# Fitting a minibinder to a Micrococcales transcriptional regulator

This site poses a problem of mixed chemistry: a largely helical surface of leucine, isoleucine and methionine is bordered by charged side chains. A binder must cover the oily part while giving the polar groups either partners or access to water.

The target is a transcriptional regulator from Micrococcales, possibly a single domain of it: MAHPRHDLDPALMTPVRLSLLAALAEDQELDFATLRDLIEADDSVVSKGIAHLENLGYVKVTKGYAGARPRTWVTSTVKGRRALERHMNALRAIIGAVDTADYTHTHARRPD

The starting binder has 78 residues: SSFDRALTRATARVALVSYRSGGDPAAVREAHREAIEELERALREDPDATDEDRRLVELMKRDPERFLEIIRIYFPEQ

The two are predicted to dock like this:
Amino acid sequence: MAHPRHDLDPALMTPVRLSLLAALAEDQELDFATLRDLIEADDSVVSKGIAHLENLGYVKVTKGYAGARPRTWVTSTVKGRRALERHMNALRAIIGAVDTADYTHTHARRPD
Amino acid sequence: SSFDRALTRATARVALVSYRSGGDPAAVREAHREAIEELERALREDPDATDEDRRLVELMKRDPERFLEIIRIYFPEQ
């Protein structure tokens, strides 16, 4: 049951999505512009990352207004924060493994 | 824990720097050095830091290439 790579979340295997969810796990709610500035990535890359996380239920997107101007707010969900925690626990175990036969090196096939 | 949050931030930052720089070795090495500094500070400040936490940071310091290879493997869309 404790096979770390089985706990890795493919959705968090990109720098943008990992960074987005990590920022939202520390802060309760951020608008799109703040997230984009924190990540320092292109609008389309950030927008696609948020949409992906929303489809998985990891974040919630709320459309609103600041005066008459539309504004997009993003919050992390409990599901998203738990997914981040599980993913990072797996990465930690992989980083800390002393056995070079671990699955991180993809030494072709390796007997267990 | 404060160390767990620091590890998450540090990992995300190294991966993001690698992505933004196109894997530039100098940028990635600098991001790794900064990550280690953040983790060492977290070890000093986190009363719940464990021996496993300390061992992890020592491993990342002594074998930076292993950590950077893990980033390359587990963030393949870079």

All structures and outcomes here come from modelling and remain unverified by experiment. Each round alters the working design, the best so far, and is compared with it. Substitutions and unlabelled residues belong to the binder; target residues are identified as such.

## Round 1: R9Y/Y74M

Q: R9, in helix 1, forms a salt bridge with target E26. Y74, in helix 4, rests on target L8, L91 and I94. Should we expect R9Y/Y74M to bind better or worse?

A: Worse; predicted binding drops. The binder shifts, leaving Y9 against target A23 and M74 touching only target L91. Losing the charge pair, the ring's broad coverage or both could be responsible.

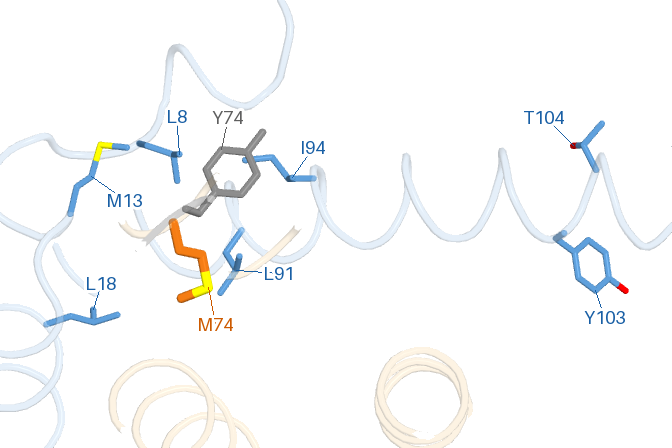
Y74M near target L8, L91 and I94, with the old side chain gray, the new one orange and target residues blue. Here and below, any dashes link polar atoms that lie close in one sampled model; the discussion ignores those that don't recur across predictions.

## Round 2: R66S/Y74Q

Q: R66, in helix 4, hydrogen-bonds to the backbone of target I94, I95 and A97, while Y74 covers hydrophobic side chains. Does R66S/Y74Q favour binding or disfavour it?

A: The model disfavours it. S66 only grazes the target, and Q74 trades its packing for a hydrogen bond to target H87, probably poor compensation.

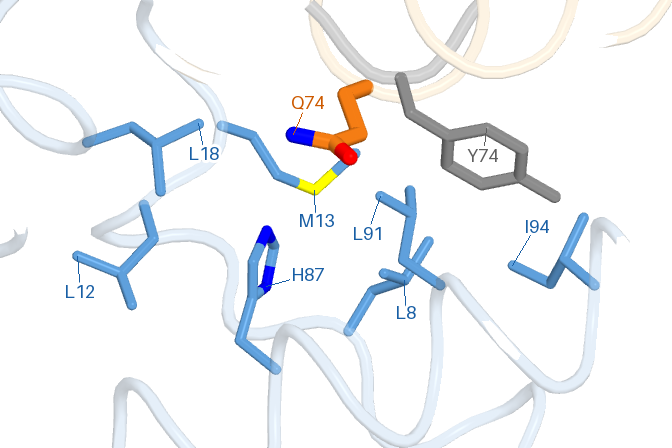
Y74Q among target L8, H87, L91 and I94.

## Round 3: L7F/F75Y

Q: L7, in helix 1, leans on target R92. The loop residue F75 covers target M13, T14, P15 and L18. Is L7F/F75Y predicted to strengthen or weaken binding?

A: It is predicted to strengthen it, and becomes the working design. The larger F7 reaches target M88 and I95 as well as R92. Y75 keeps the ring's packing and adds hydrogen bonds to target H87 and the target L12 backbone. Either could explain the gain.

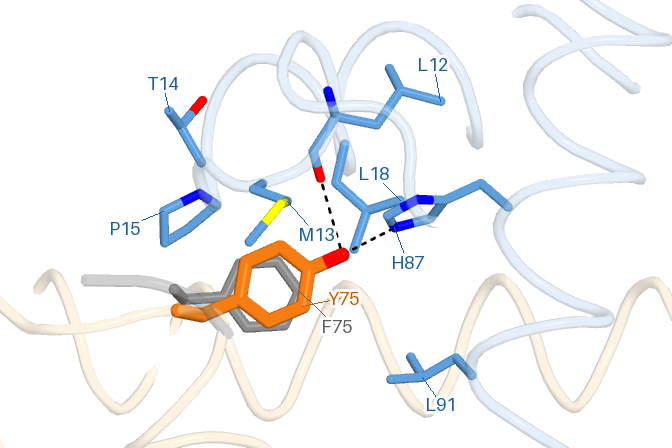
F75Y beside target L12, P15 and H87.

## Round 4: E69D/Y75F

Q: E69, in helix 4, has no steady partner, while Y75 makes those new hydrogen bonds. Would E69D/Y75F be a better or worse binder to order?

A: Neither; predicted binding is about the same, so the working design stays. D69 also lacks a partner, and F75 packs without the hydrogen bonds. The ring seems to matter more than its hydroxyl, which points to F7 as the likelier source of the previous gain.

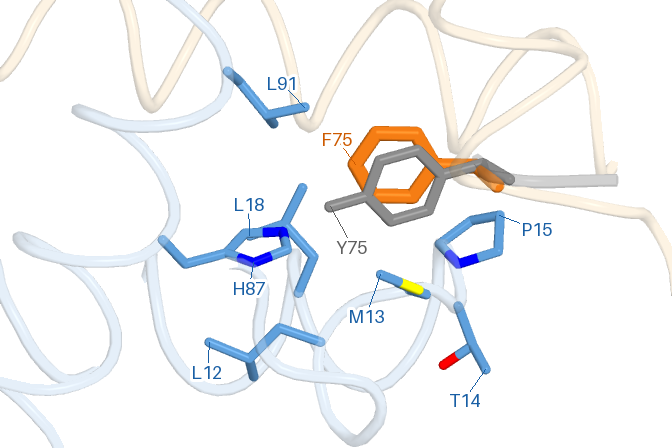
Y75F beside target L12, P15 and H87.

## Round 5: A15G/R66Y

Q: A15, in helix 1, touches target P15. R66 now meets target I95 and the target A97 backbone. Does the model favour A15G/R66Y?

A: It strongly disfavours it and finds no reliable binding arrangement. Glycine may loosen the helix, or tyrosine may fit poorly, but no contacts are available to decide.

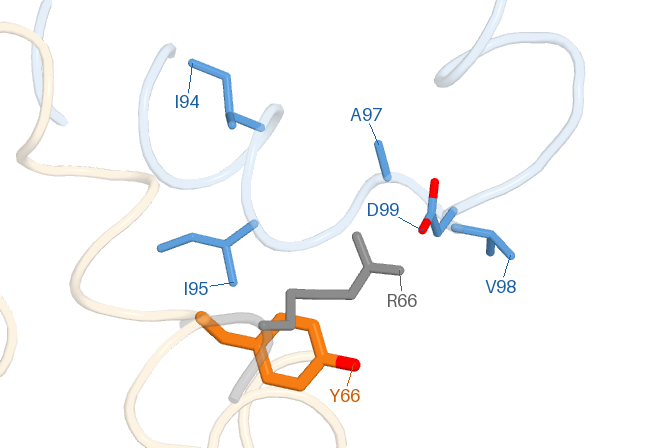
R66Y near target I95 and A97, with the variant overlaid on the earlier design's pose.

## Round 6: T8I/A12H

Q: In helix 1, T8 sits against target A22, L84 and M88, and A12 against target L18 and S19. Is T8I/A12H predicted to strengthen or weaken binding?

A: It is predicted to weaken it greatly. Both new residues keep the same neighbours, so their contacts do not explain the drop. Crowding by larger side chains is one possibility.

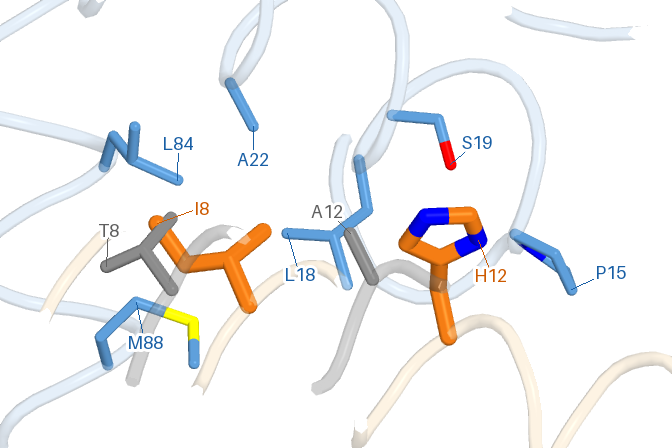
T8I and A12H facing target L18, S19, A22, L84 and M88.

## Round 7: F7L/A12T

Q: F7 spans target M88, R92 and I95, and A12 nestles against target L18 and S19. Should F7L/A12T bind better or worse?

A: Worse, by prediction. L7 retains only target R92, and T12 only target L18. This fits a useful ring at position 7, although the branched threonine may also cost something.

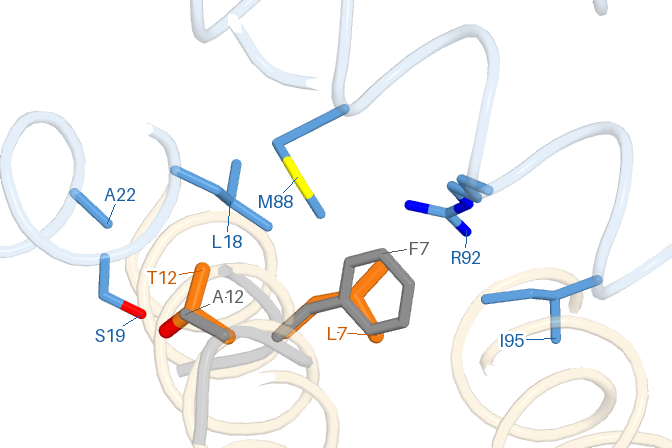
F7L and A12T near target L18, S19, M88, R92 and I95.

## Round 8: Y19W/R66H

Q: Y19, in helix 1, touches target P15, and R66 contacts target I95 and A97. Does Y19W/R66H favour binding or disfavour it?

A: The model favours it, and it becomes the working design. W19 spreads across target P15, V16 and A41. H66 hydrogen-bonds to the target I95 backbone and lies against target I95 and V98. Both plausibly improve hydrophobic coverage, but their contributions cannot be separated.

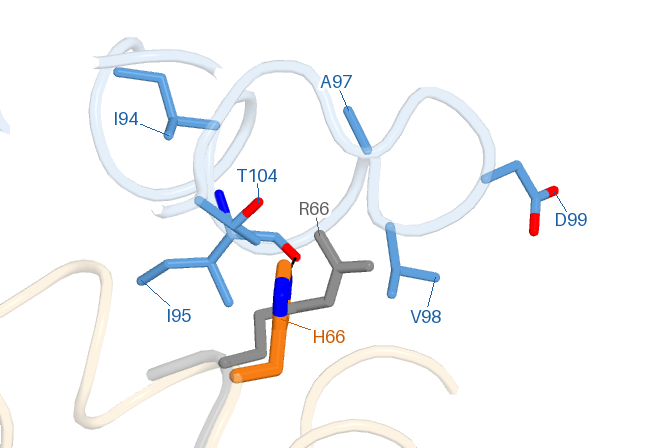
R66H beside target I95 and V98.

## Round 9: R72T/Y74W

Q: R72, in helix 4, has no steady partner. Y74 now sits among target R5, L8, M13 and I94. Is R72T/Y74W predicted to strengthen or weaken binding?

A: Predicted binding weakens sharply. The binder moves, T72 has no steady contact, and W74 merely brushes target M13. H66 and Y75 lose their hydrogen bonds to the target backbone. Tryptophan may be too bulky for this space.

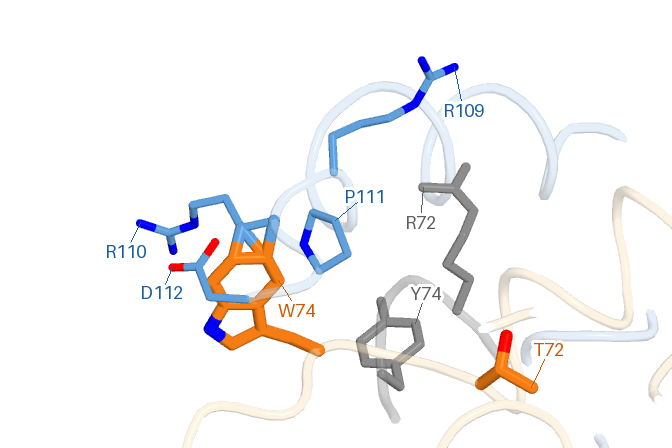
Y74W and R72T with target R109, R110, P111 and D112, the old binder overlaid on the new pose.

## Round 10: R5K/E52D

Q: Binder R5, in helix 1, lies against target E26. E52, in helix 3, hydrogen-bonds through its backbone to target R92. Do we expect better or worse binding from R5K/E52D?

A: Neither; the prediction is about the same, and the working design stays. K5 scarcely reaches target E26, but D52 keeps the backbone bond. Both charges are preserved, which may explain the tolerance.

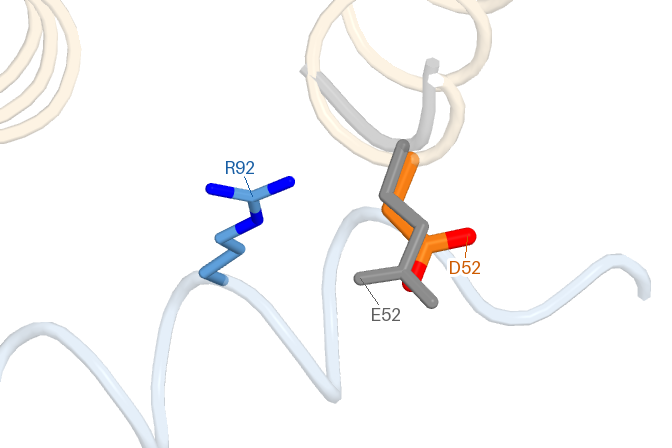
E52D beside target R92.

## Round 11: E69D/Y75K

Q: E69 now touches target H105, and Y75 lies along target L12 to P15 and contacts target L18 and H87. Does E69D/Y75K favour binding or disfavour it?

A: The model heavily disfavours it, yielding no dependable pose. Since E69D was tolerated in round 4, the likelier cause is replacing a well-packed ring with a flexible, charged lysine.

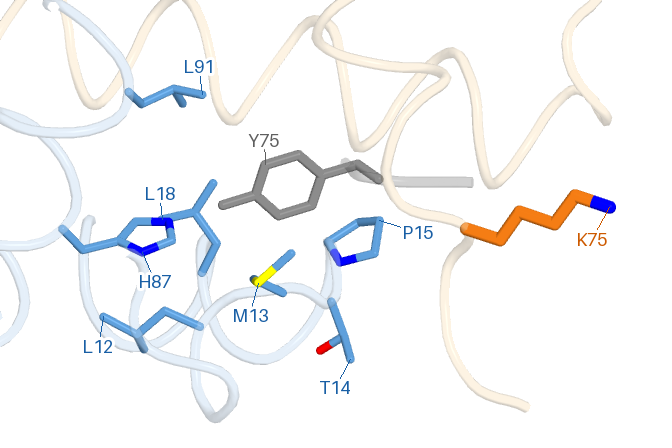
Y75K near target L12, P15 and H87, with the variant overlaid on the earlier design's pose.

## Round 12: L16M/E52A

Q: L16, in helix 1, touches target P15 and I39, and E52 offers its backbone to target R92. Is L16M/E52A predicted to strengthen or weaken binding?

A: Neither; predicted binding stays about the same, and the pair is not kept. M16 finds alternative packing on target P15, V16 and S19. A52 retains the backbone bond, suggesting that the acidic side chain is dispensable.

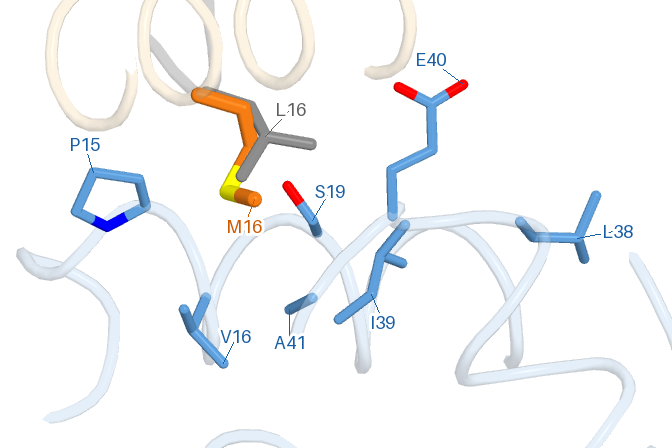
L16M among target P15, V16, S19 and I39.

## Round 13: E69L/Y74M

Q: E69 contacts target H105, and Y74 contacts target R5, L8, M13 and I94. Would E69L/Y74M be expected to bind better or worse?

A: Worse; predicted binding falls. L69 has no steady partner. M74 reaches target L8, M13 and L91 but misses target R5 and I94. As in round 1, hydrophobicity alone may not replace the ring's shape.

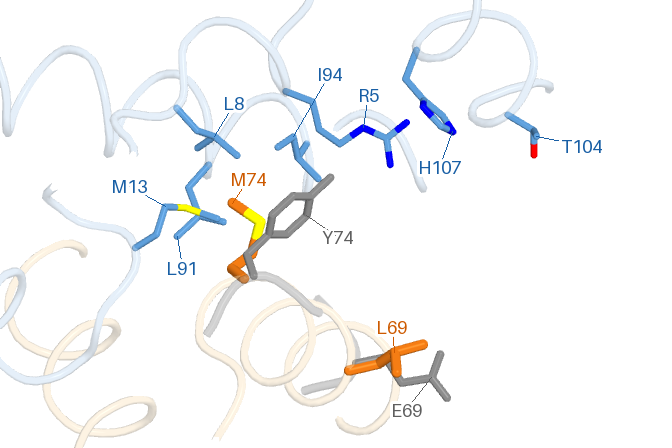
Y74M and E69L with target R5, L8, M13, L91 and I94.

## Round 14: T11W/I73T

Q: T11, in helix 1, touches target M88, while I73, in helix 4, has no steady target contact. Does T11W/I73T favour binding or disfavour it?

A: The model disfavours it. T73 remains unpartnered, and W11 adds target L91 and I95, but D4 and D53 lose their salt bridges to target R92. The added bulk may disturb those pairs.

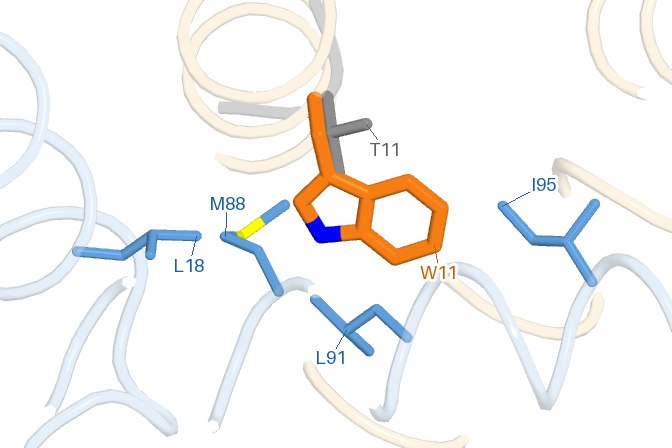
T11W facing target M88, L91 and I95.

## Round 15: F7E/Y74N

Q: F7 covers target M88, R92 and I95, and Y74 covers target R5, L8, M13 and I94. Is F7E/Y74N predicted to strengthen or weaken binding?

A: It is predicted to weaken it severely. E7 forms a salt bridge with target R92, but D53 loses its own, and N74 touches only target M13. Exchanging one charge pair for another probably cannot repay the loss of both rings.

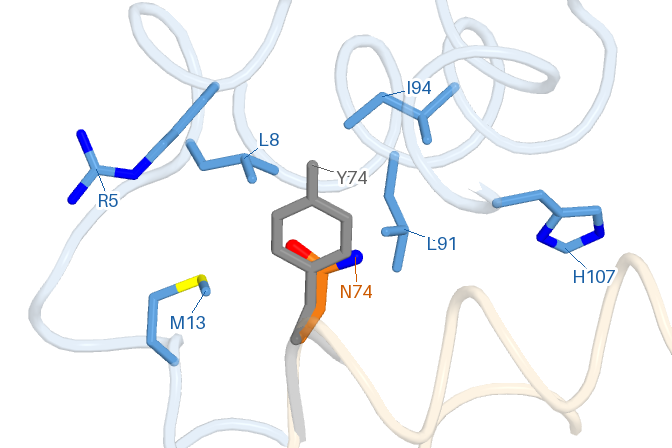
Y74N among target R5, L8, M13 and I94.

## Round 16: T8I/A15Y

Q: T8 contacts target A22, L84 and M88, and A15 contacts target P15. Should T8I/A15Y bind better or worse?

A: Much worse, by prediction. I8 keeps the same neighbours, Y15 meets target L18 and L91 instead of P15, and F7 loses target I95. Crowding is plausible, though T8I, shared with round 6, is never tested alone.

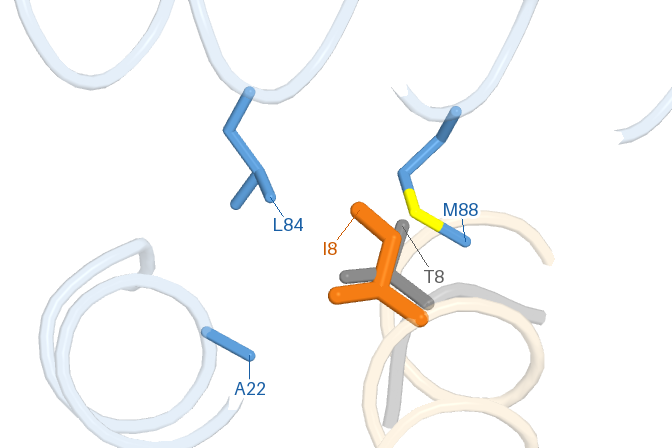
T8I against target A22, L84 and M88.

## What this target wants

The best design comes from round 8 and carries L7F/Y19W/R66H/F75Y. It has a confidently modelled interface and is predicted to bind better than the start.

Its sequence is: SSFDRAFTRATARVALVSWRSGGDPAAVREAHREAIEELERALREDPDATDEDRRLVELMKRDPEHFLEIIRIYYPEQ

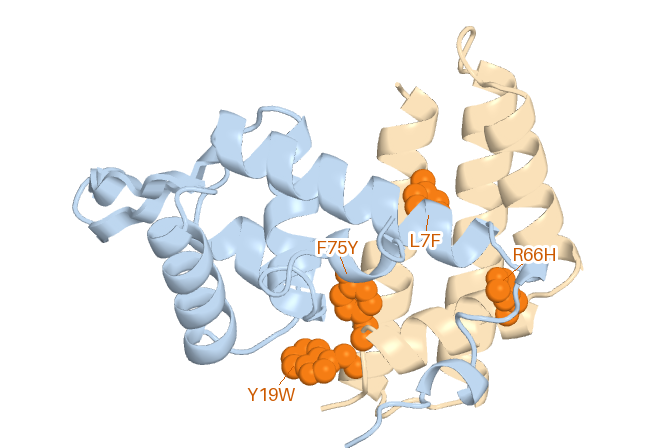
The final complex, with the target pale blue, the binder pale orange and side chains that differ from the start as orange spheres.

The predictions favour rings over the target's hydrophobic patches: F7 on target M88 and I95, W19 on target P15 and V16, Y74 on target L8 and I94, and tyrosine or phenylalanine at 75 along target M13 to P15. H66 combines packing with a hydrogen bond to the target backbone. L56, F67 and I70 help cover target I95, and position 16 accepts leucine or methionine.

Around this core, the favoured design keeps salt bridges from D4 and D53 to target R92, from R9 to target E26 and from R20 to target E40. Positions 5 and 52 appear more forgiving.

The predictions argue against extra bulk at T8, T11, A12 and A15, glycine at 15, charge at 7 or 75, and the tested replacements for Y74. Because every substitution comes paired with another, these preferences for single positions remain inferences.